# Nanobody design against a ribonuclease P protein

Target, the ribonuclease P protein component from Hyphomicrobiales (possibly one domain of it): MAMVSEPQDFARKLRRQATKPEDILWELVRNRRINGLKFRRQAPLLAYTVDFLCFERKLAIEIDGNQHLADRDYDAARSVEIESHGFVLIRFRNEEVLNDRDAVVAKIRAAAEAI

Starting nanobody (VHH): QVQLQESGGGLVQAGGSLRLSCAASGGTSDIGSVAWFRQAPGKAREFAAGIGVRIALTDYEDSVKGRFTISRDNAKNTMYLQMNSLKPEDTAVYYCAARRGGVIIPGGYEGYYDYWGKGTQVTVSS

Residues are numbered sequentially along each chain, without an antibody numbering scheme. The site centred on target strand residues V88 to R93, with helical surfaces at R72 to E83 and K107 to A114. In the starting design, CDR3 paired with the strand and reached R72, CDR2 lay mainly against the K107 helix, and CDR1 touched V80.

All structures here, and every gain, loss or tie in binding, are computational estimates and were not measured. Each step was made on the running best and compared with it.

## Step 1: I105T

The call for I105T was that predicted binding stayed flat. In CDR3, I105 had made a backbone hydrogen bond with target R91 and rested against F92 and K107. The smaller, more polar threonine held no lasting contact, and the contact with target I90 passed from binder V103 to I104. The tie is hard to explain from these losses. The change was not kept.

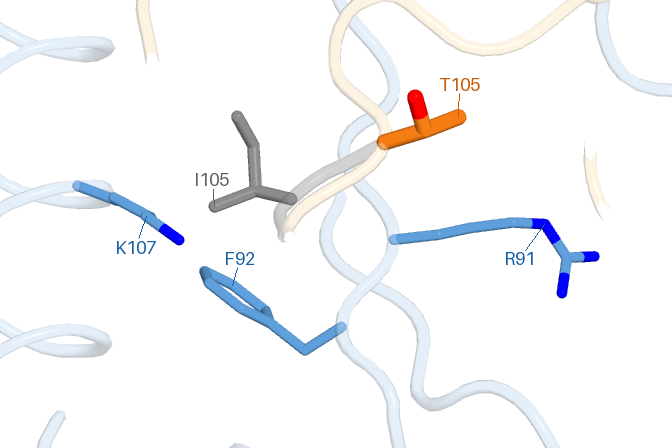
I105T beside target R91, F92 and K107, with the old side chain gray, the new one orange and target residues blue. Here and below, any dashes link polar atoms that lie close in one sampled model; some don't hold up in repeat predictions, and the text doesn't count them.

## Step 2: I104V

The I104V variant probably bound more strongly, by prediction, and became the running best. This CDR3 residue lay against target R91 both before and after. Valine keeps the β-branching that suits a strand while being one carbon shorter, but the contacts do not reveal why it helped.

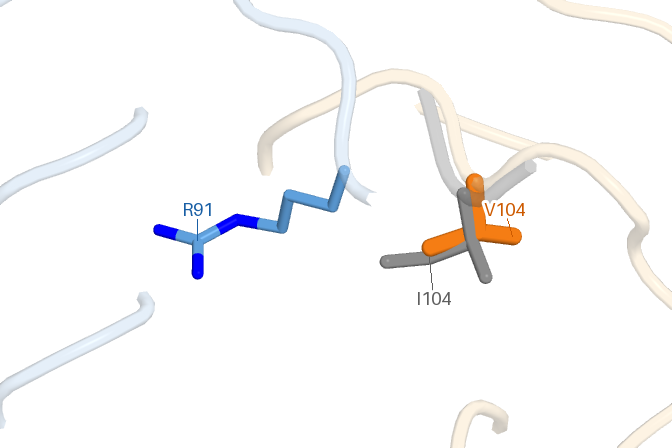
I104V beside target R91.

## Step 3: R99K and Y112W

With R99K and Y112W included, the binder was expected to outbind the running best, and both were carried forward. In CDR3, R99 had formed a salt bridge with target D75 but sat near the positive R72 and R91. K99 gave up the bridge and remained close to R91 only.

Y112 had touched target L69 and R93. The larger tryptophan spread across D64, R91, F92 and R93, and made a backbone hydrogen bond to R72. Broader packing and less repulsion are both plausible reasons, and neither change was tested alone.

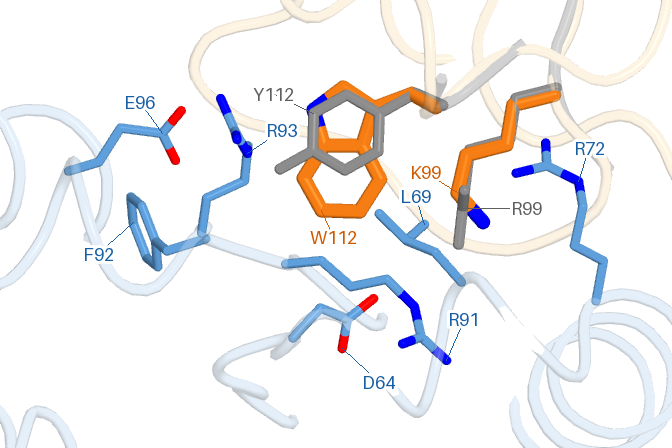
Y112W and R99K among target D64, L69, R72, R91, F92, R93 and E96.

## Step 4: L57Q

For L57Q, predicted binding was sharply down. L57, in CDR2, had rested on target A110, and with glutamine the binder could not be placed reliably. An alanine's methyl group offers an amide no hydrogen-bond partner, so this patch probably suits leucine better. L57 stayed.

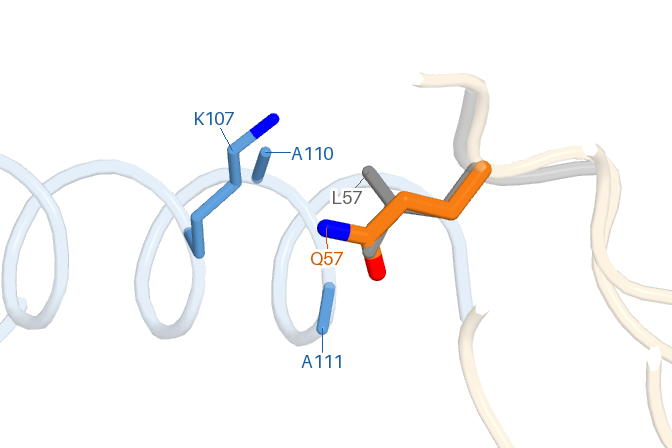
L57Q laid onto the earlier design's pose, near target K107, A110 and A111.

## Step 5: R54Y, R100T and G102Y

The variant with R54Y, R100T and G102Y was predicted to bind far less strongly. R54 in CDR2 had leaned on target E83 and hydrogen-bonded to its backbone. In CDR3, R100 had paired with D73 and touched A76, while G102 bonded through its backbone to E83. The variant had no dependable binding mode. Removing two arginines beside acidic residues could have hurt, as could putting a ring in place of glycine. None was kept.

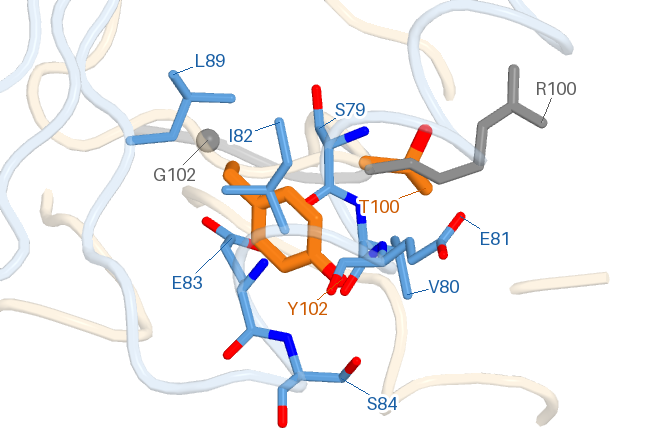
G102Y and R100T laid onto the earlier design's pose, with target S79 to S84 and L89.

## Step 6: L57Y, G111Y and D114S

As long as L57Y, G111Y and D114S were included, the model put the binder far behind the running best. Y57 still met target A110, but CDR3 loosened around target R72. Y111 lacked the glycine's backbone hydrogen bond to it, S114 could not replace the aspartate's salt bridge, and W112 lost its bond there too. These combined losses may explain the drop, though the ring at 57 could also have contributed. The set was discarded.

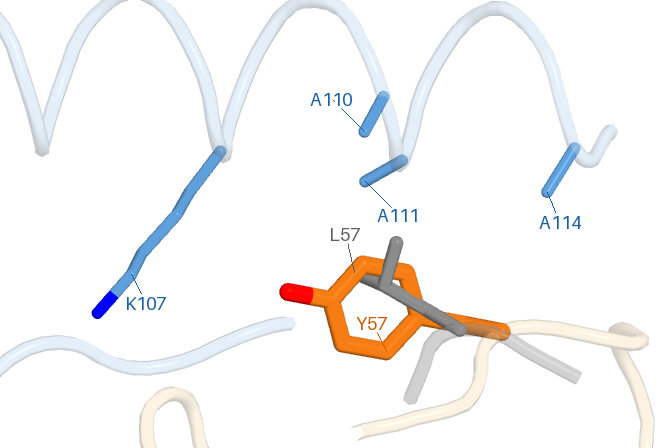
L57Y beside target K107, A110, A111 and A114.

## Step 7: L57R and G101N

The computed call for L57R with G101N was a steep fall in binding. L57 had covered target A110, and G101 in CDR3 had only grazed S79, V80 and E83. No trustworthy placement emerged for the variant. A positive charge on a nonpolar patch near target K107 looks unfavorable, although the asparagine's share is unknown. Neither change was retained.

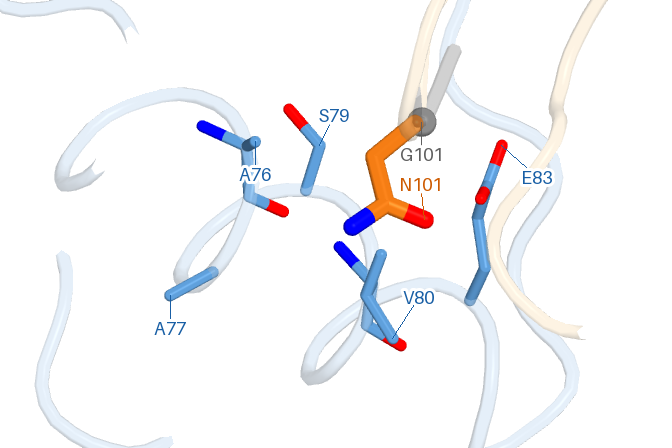
G101N laid onto the earlier design's pose, near target A76, A77, S79, V80 and E83.

## Step 8: L57F and R100I

The L57F and R100I variant probably bound less strongly, according to the model. F57 reached target K107 as well as A110, and binder I55 gained a contact with target I115. I100 still touched A76 and avoided the arginine's repulsion from R72, but lost the salt bridge to D73. The added nonpolar contact may not have paid for that bridge, or the ring may have fitted poorly. Both were dropped.

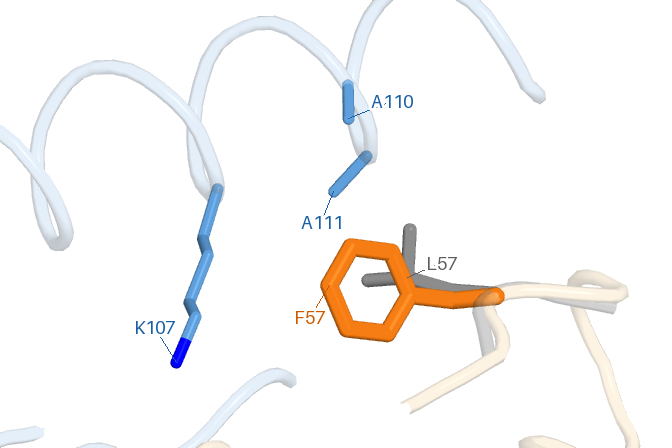
L57F beside target K107, A110 and A111.

## Step 9: G101Y and I105Y

With G101Y and I105Y, the binder was expected to underperform the running best by a wide margin. Y101 settled against target V80 and E83. Y105 touched I90 and hydrogen-bonded to K107, but lost the backbone pairing with R91 and the contact with F92. Binder D30 also left target V80, and I55 left target A111. The two rings may have pushed the binder out of position, and neither was kept.

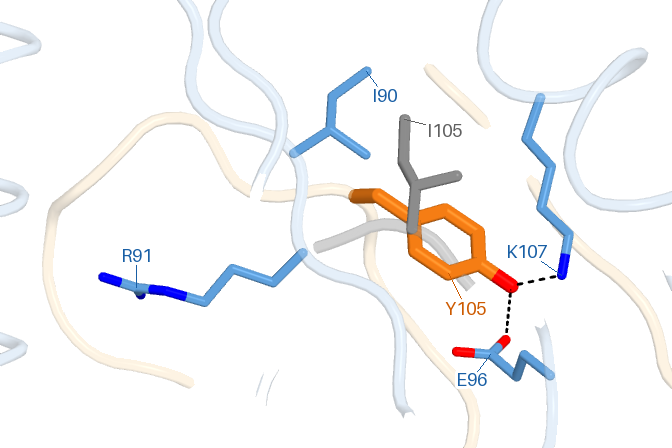
I105Y with target I90, R91, E96 and K107, the old binder laid onto the new pose.

## Step 10: D59H

The prediction for D59H was that binding went far down. D59, in CDR2, had formed a salt bridge with target K107. Histidine carries no negative charge, and the variant's position on the target was uncertain. Losing the ion pair is the likely cause. D59 stayed.

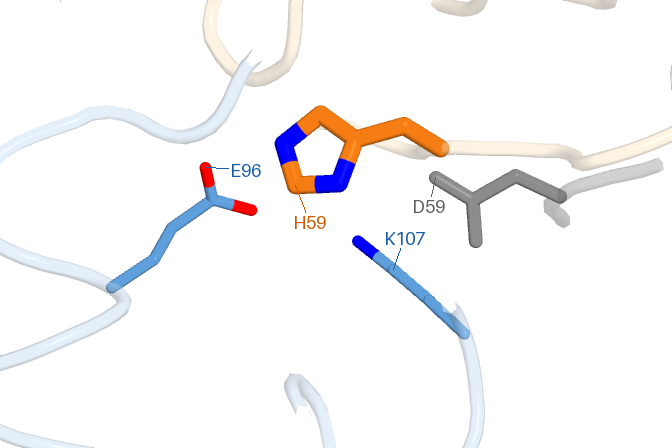
D59H near target E96 and K107.

## Step 11: D30S, V104I and I105T

The variant combining D30S, V104I and I105T was modelled as binding less strongly. S30, in CDR1, only brushed target V80, where aspartate had made fuller contact. Residue 104 touched R91 lightly in either form. This time T105 kept the isoleucine's contacts and added hydrogen bonds to E96 and the R91 backbone. However, binder L57 left target A110 and W112 left R91. Undoing step 2 may account for some of the decline. The set was not adopted.

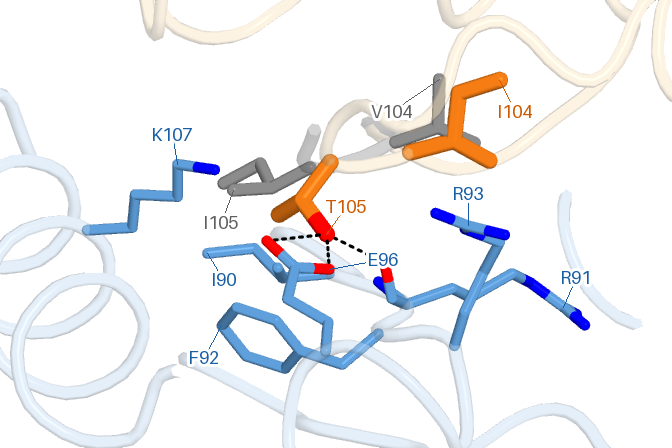
I105T and V104I with target I90 to R93, E96 and K107.

## Step 12: D59N

As long as D59N was present, the binder was predicted to trail the running best badly. Asparagine still hydrogen-bonded to target K107, but the salt bridge was gone, and binder I55 slipped off target V88 and A111. A new bond from W112 to target D64 did not compensate. Since asparagine is nearly the same shape as aspartate, the charge itself probably mattered. D59 stayed.

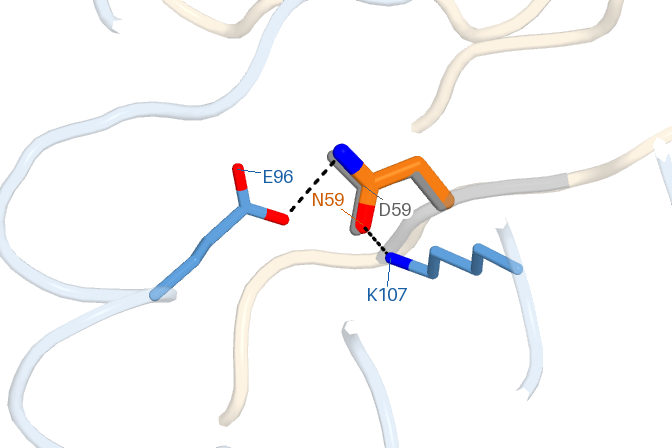
D59N near target E96 and K107, the old binder laid onto the new pose.

## Step 13: V104A, P106Y and G111A

The call for V104A, P106Y and G111A was roughly flat predicted binding. Within CDR3, A104 skimmed target R91 as valine had. Y106 kept the proline's contact with E96 and added K107, while binder Y109 gained a hydrogen bond to target E95. Against this, binder A111 and W112 lost the backbone bonds to target R72. Gains and losses may have cancelled, and the running best was unchanged.

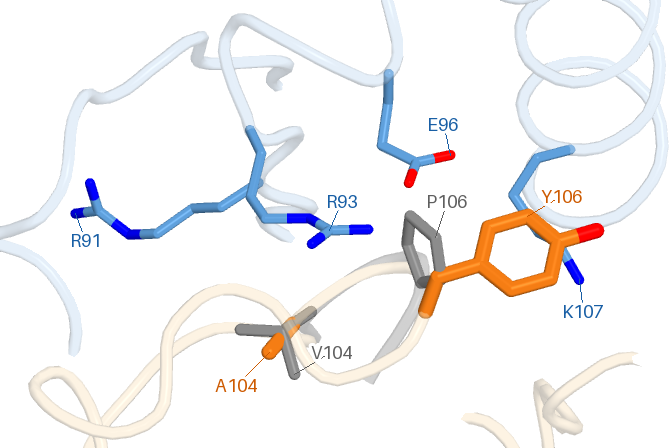
P106Y and V104A with target R91, R93, E96 and K107.

## Step 14: G102N

The G102N variant probably bound far less strongly, on the computed evidence. Asparagine made a hydrogen bond to target S79 in place of the glycine's backbone bond to E83. Next door, binder V103 lost its backbone pairing with target L89, and I55 lost target A111. The loop probably needed glycine's small size or flexibility to line up with the strand. G102 stayed.

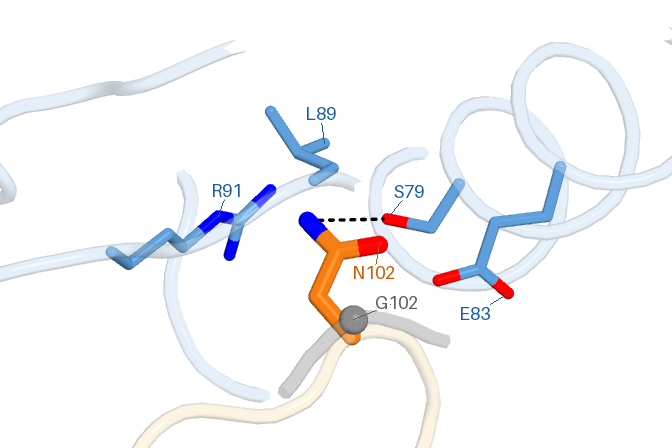
G102N with target S79, E83, L89 and R91.

## Step 15: V103I, I105V and D114E

With V103I, I105V and D114E included, the binder was expected to outbind the running best, and it took over that role. I103 kept the backbone pairing with target L89 and R91, though not the contact with I90. V105 still lay against F92 and K107, and extended its backbone pairing from R91 to R93. E114 rested against R72 without the aspartate's salt bridge, and binder I55 gained target I115. Longer strand pairing is an attractive explanation, but no change was isolated.

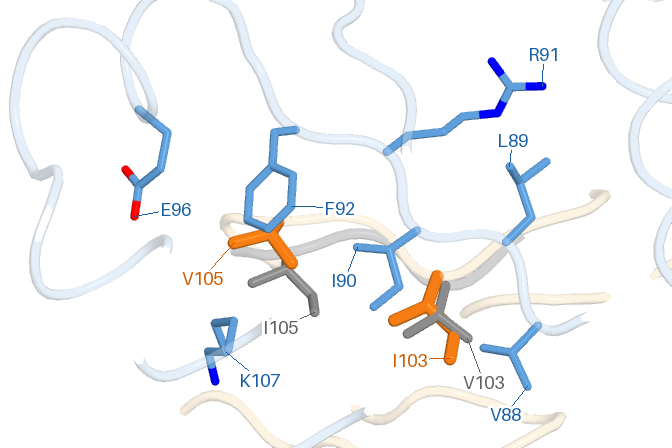
I105V and V103I with target V88 to F92, E96 and K107.

## Step 16: P106R

For P106R, the computed call was a large drop in binding. Proline had sat against target R93 and E96. Arginine formed a salt bridge with E96 but brought its charge close to R93. Binder D30, R54 and I55 lost contacts with target V80, E83 and A111, respectively. Because tyrosine was tolerated here in step 13's combination, the charge is a likelier culprit than the loss of proline. P106 stayed.

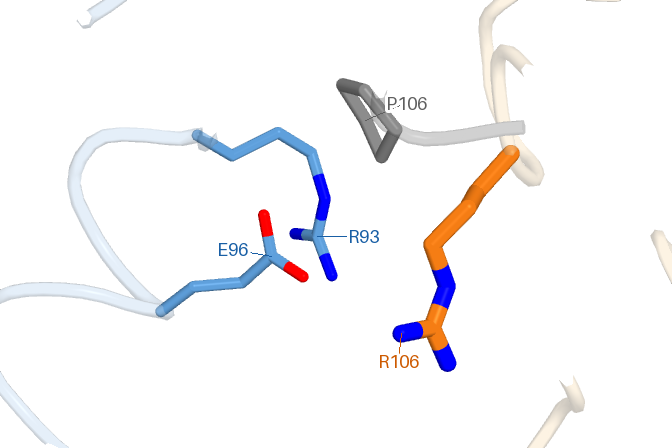
P106R beside target R93 and E96, the old binder laid onto the new pose.

## Step 17: D59Y and Y109R

The D59Y and Y109R variant was predicted to bind less strongly. Y59 made only glancing contact with target K107, in place of the salt bridge. In CDR3, Y109 had lain against target R93, whereas R109 set like charges side by side. W112 shifted toward target D64 and D75, losing F92 and its bond to R72. Both changes probably worsened the charge match, and neither was kept.

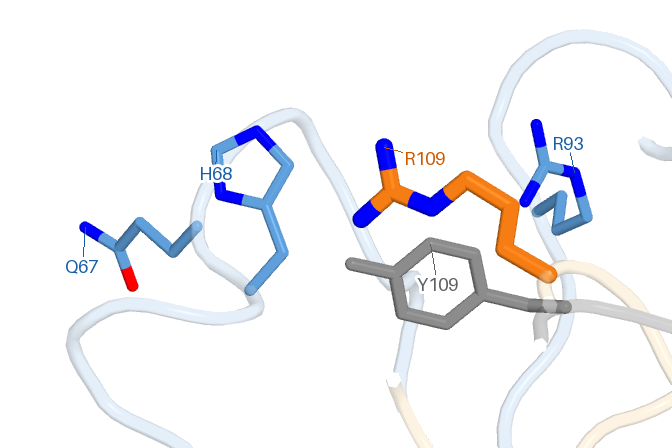
Y109R with target Q67, H68 and R93, the old binder laid onto the new pose.

## The resulting design

The best design overall came from step 15 and carried R99K, V103I, I104V, I105V, Y112W and D114E, all in CDR3. It was predicted to bind far better than the start, with a confidently modelled interface.

Final sequence: QVQLQESGGGLVQAGGSLRLSCAASGGTSDIGSVAWFRQAPGKAREFAAGIGVRIALTDYEDSVKGRFTISRDNAKNTMYLQMNSLKPEDTAVYYCAAKRGGIVVPGGYEGWYEYWGKGTQVTVSS

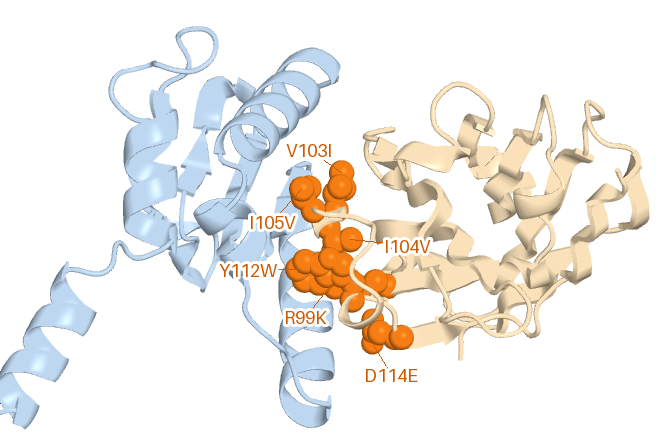
The whole final complex, with the target pale blue, the binder pale orange and side chains that differ from the start as orange spheres.

## What this target wants from a binder

The predictions favor a CDR3 that pairs its backbone with target L89, R91 and R93. That meant glycine at binder position 102, followed by β-branched nonpolar residues at 103 to 105, with valine ahead of isoleucine at 104. Tryptophan at 112, introduced together with lysine at 99, covered the surface around target R91 to R93.

In CDR2, they favor a negative charge at 59 to meet target K107, and aliphatic residues at 55 and 57 over the alanine-rich helix. Every variant that replaced D59 or L57 fared worse. Binder R54 beside target E83 and R100 beside D73 also look worth keeping, though they were changed only in combinations.

The predictions argue against polar or charged residues at 57, a side chain at 102, and added positive charge near target R93. New hydrogen bonds or salt bridges were of little use when strand pairing or the surrounding packing gave way.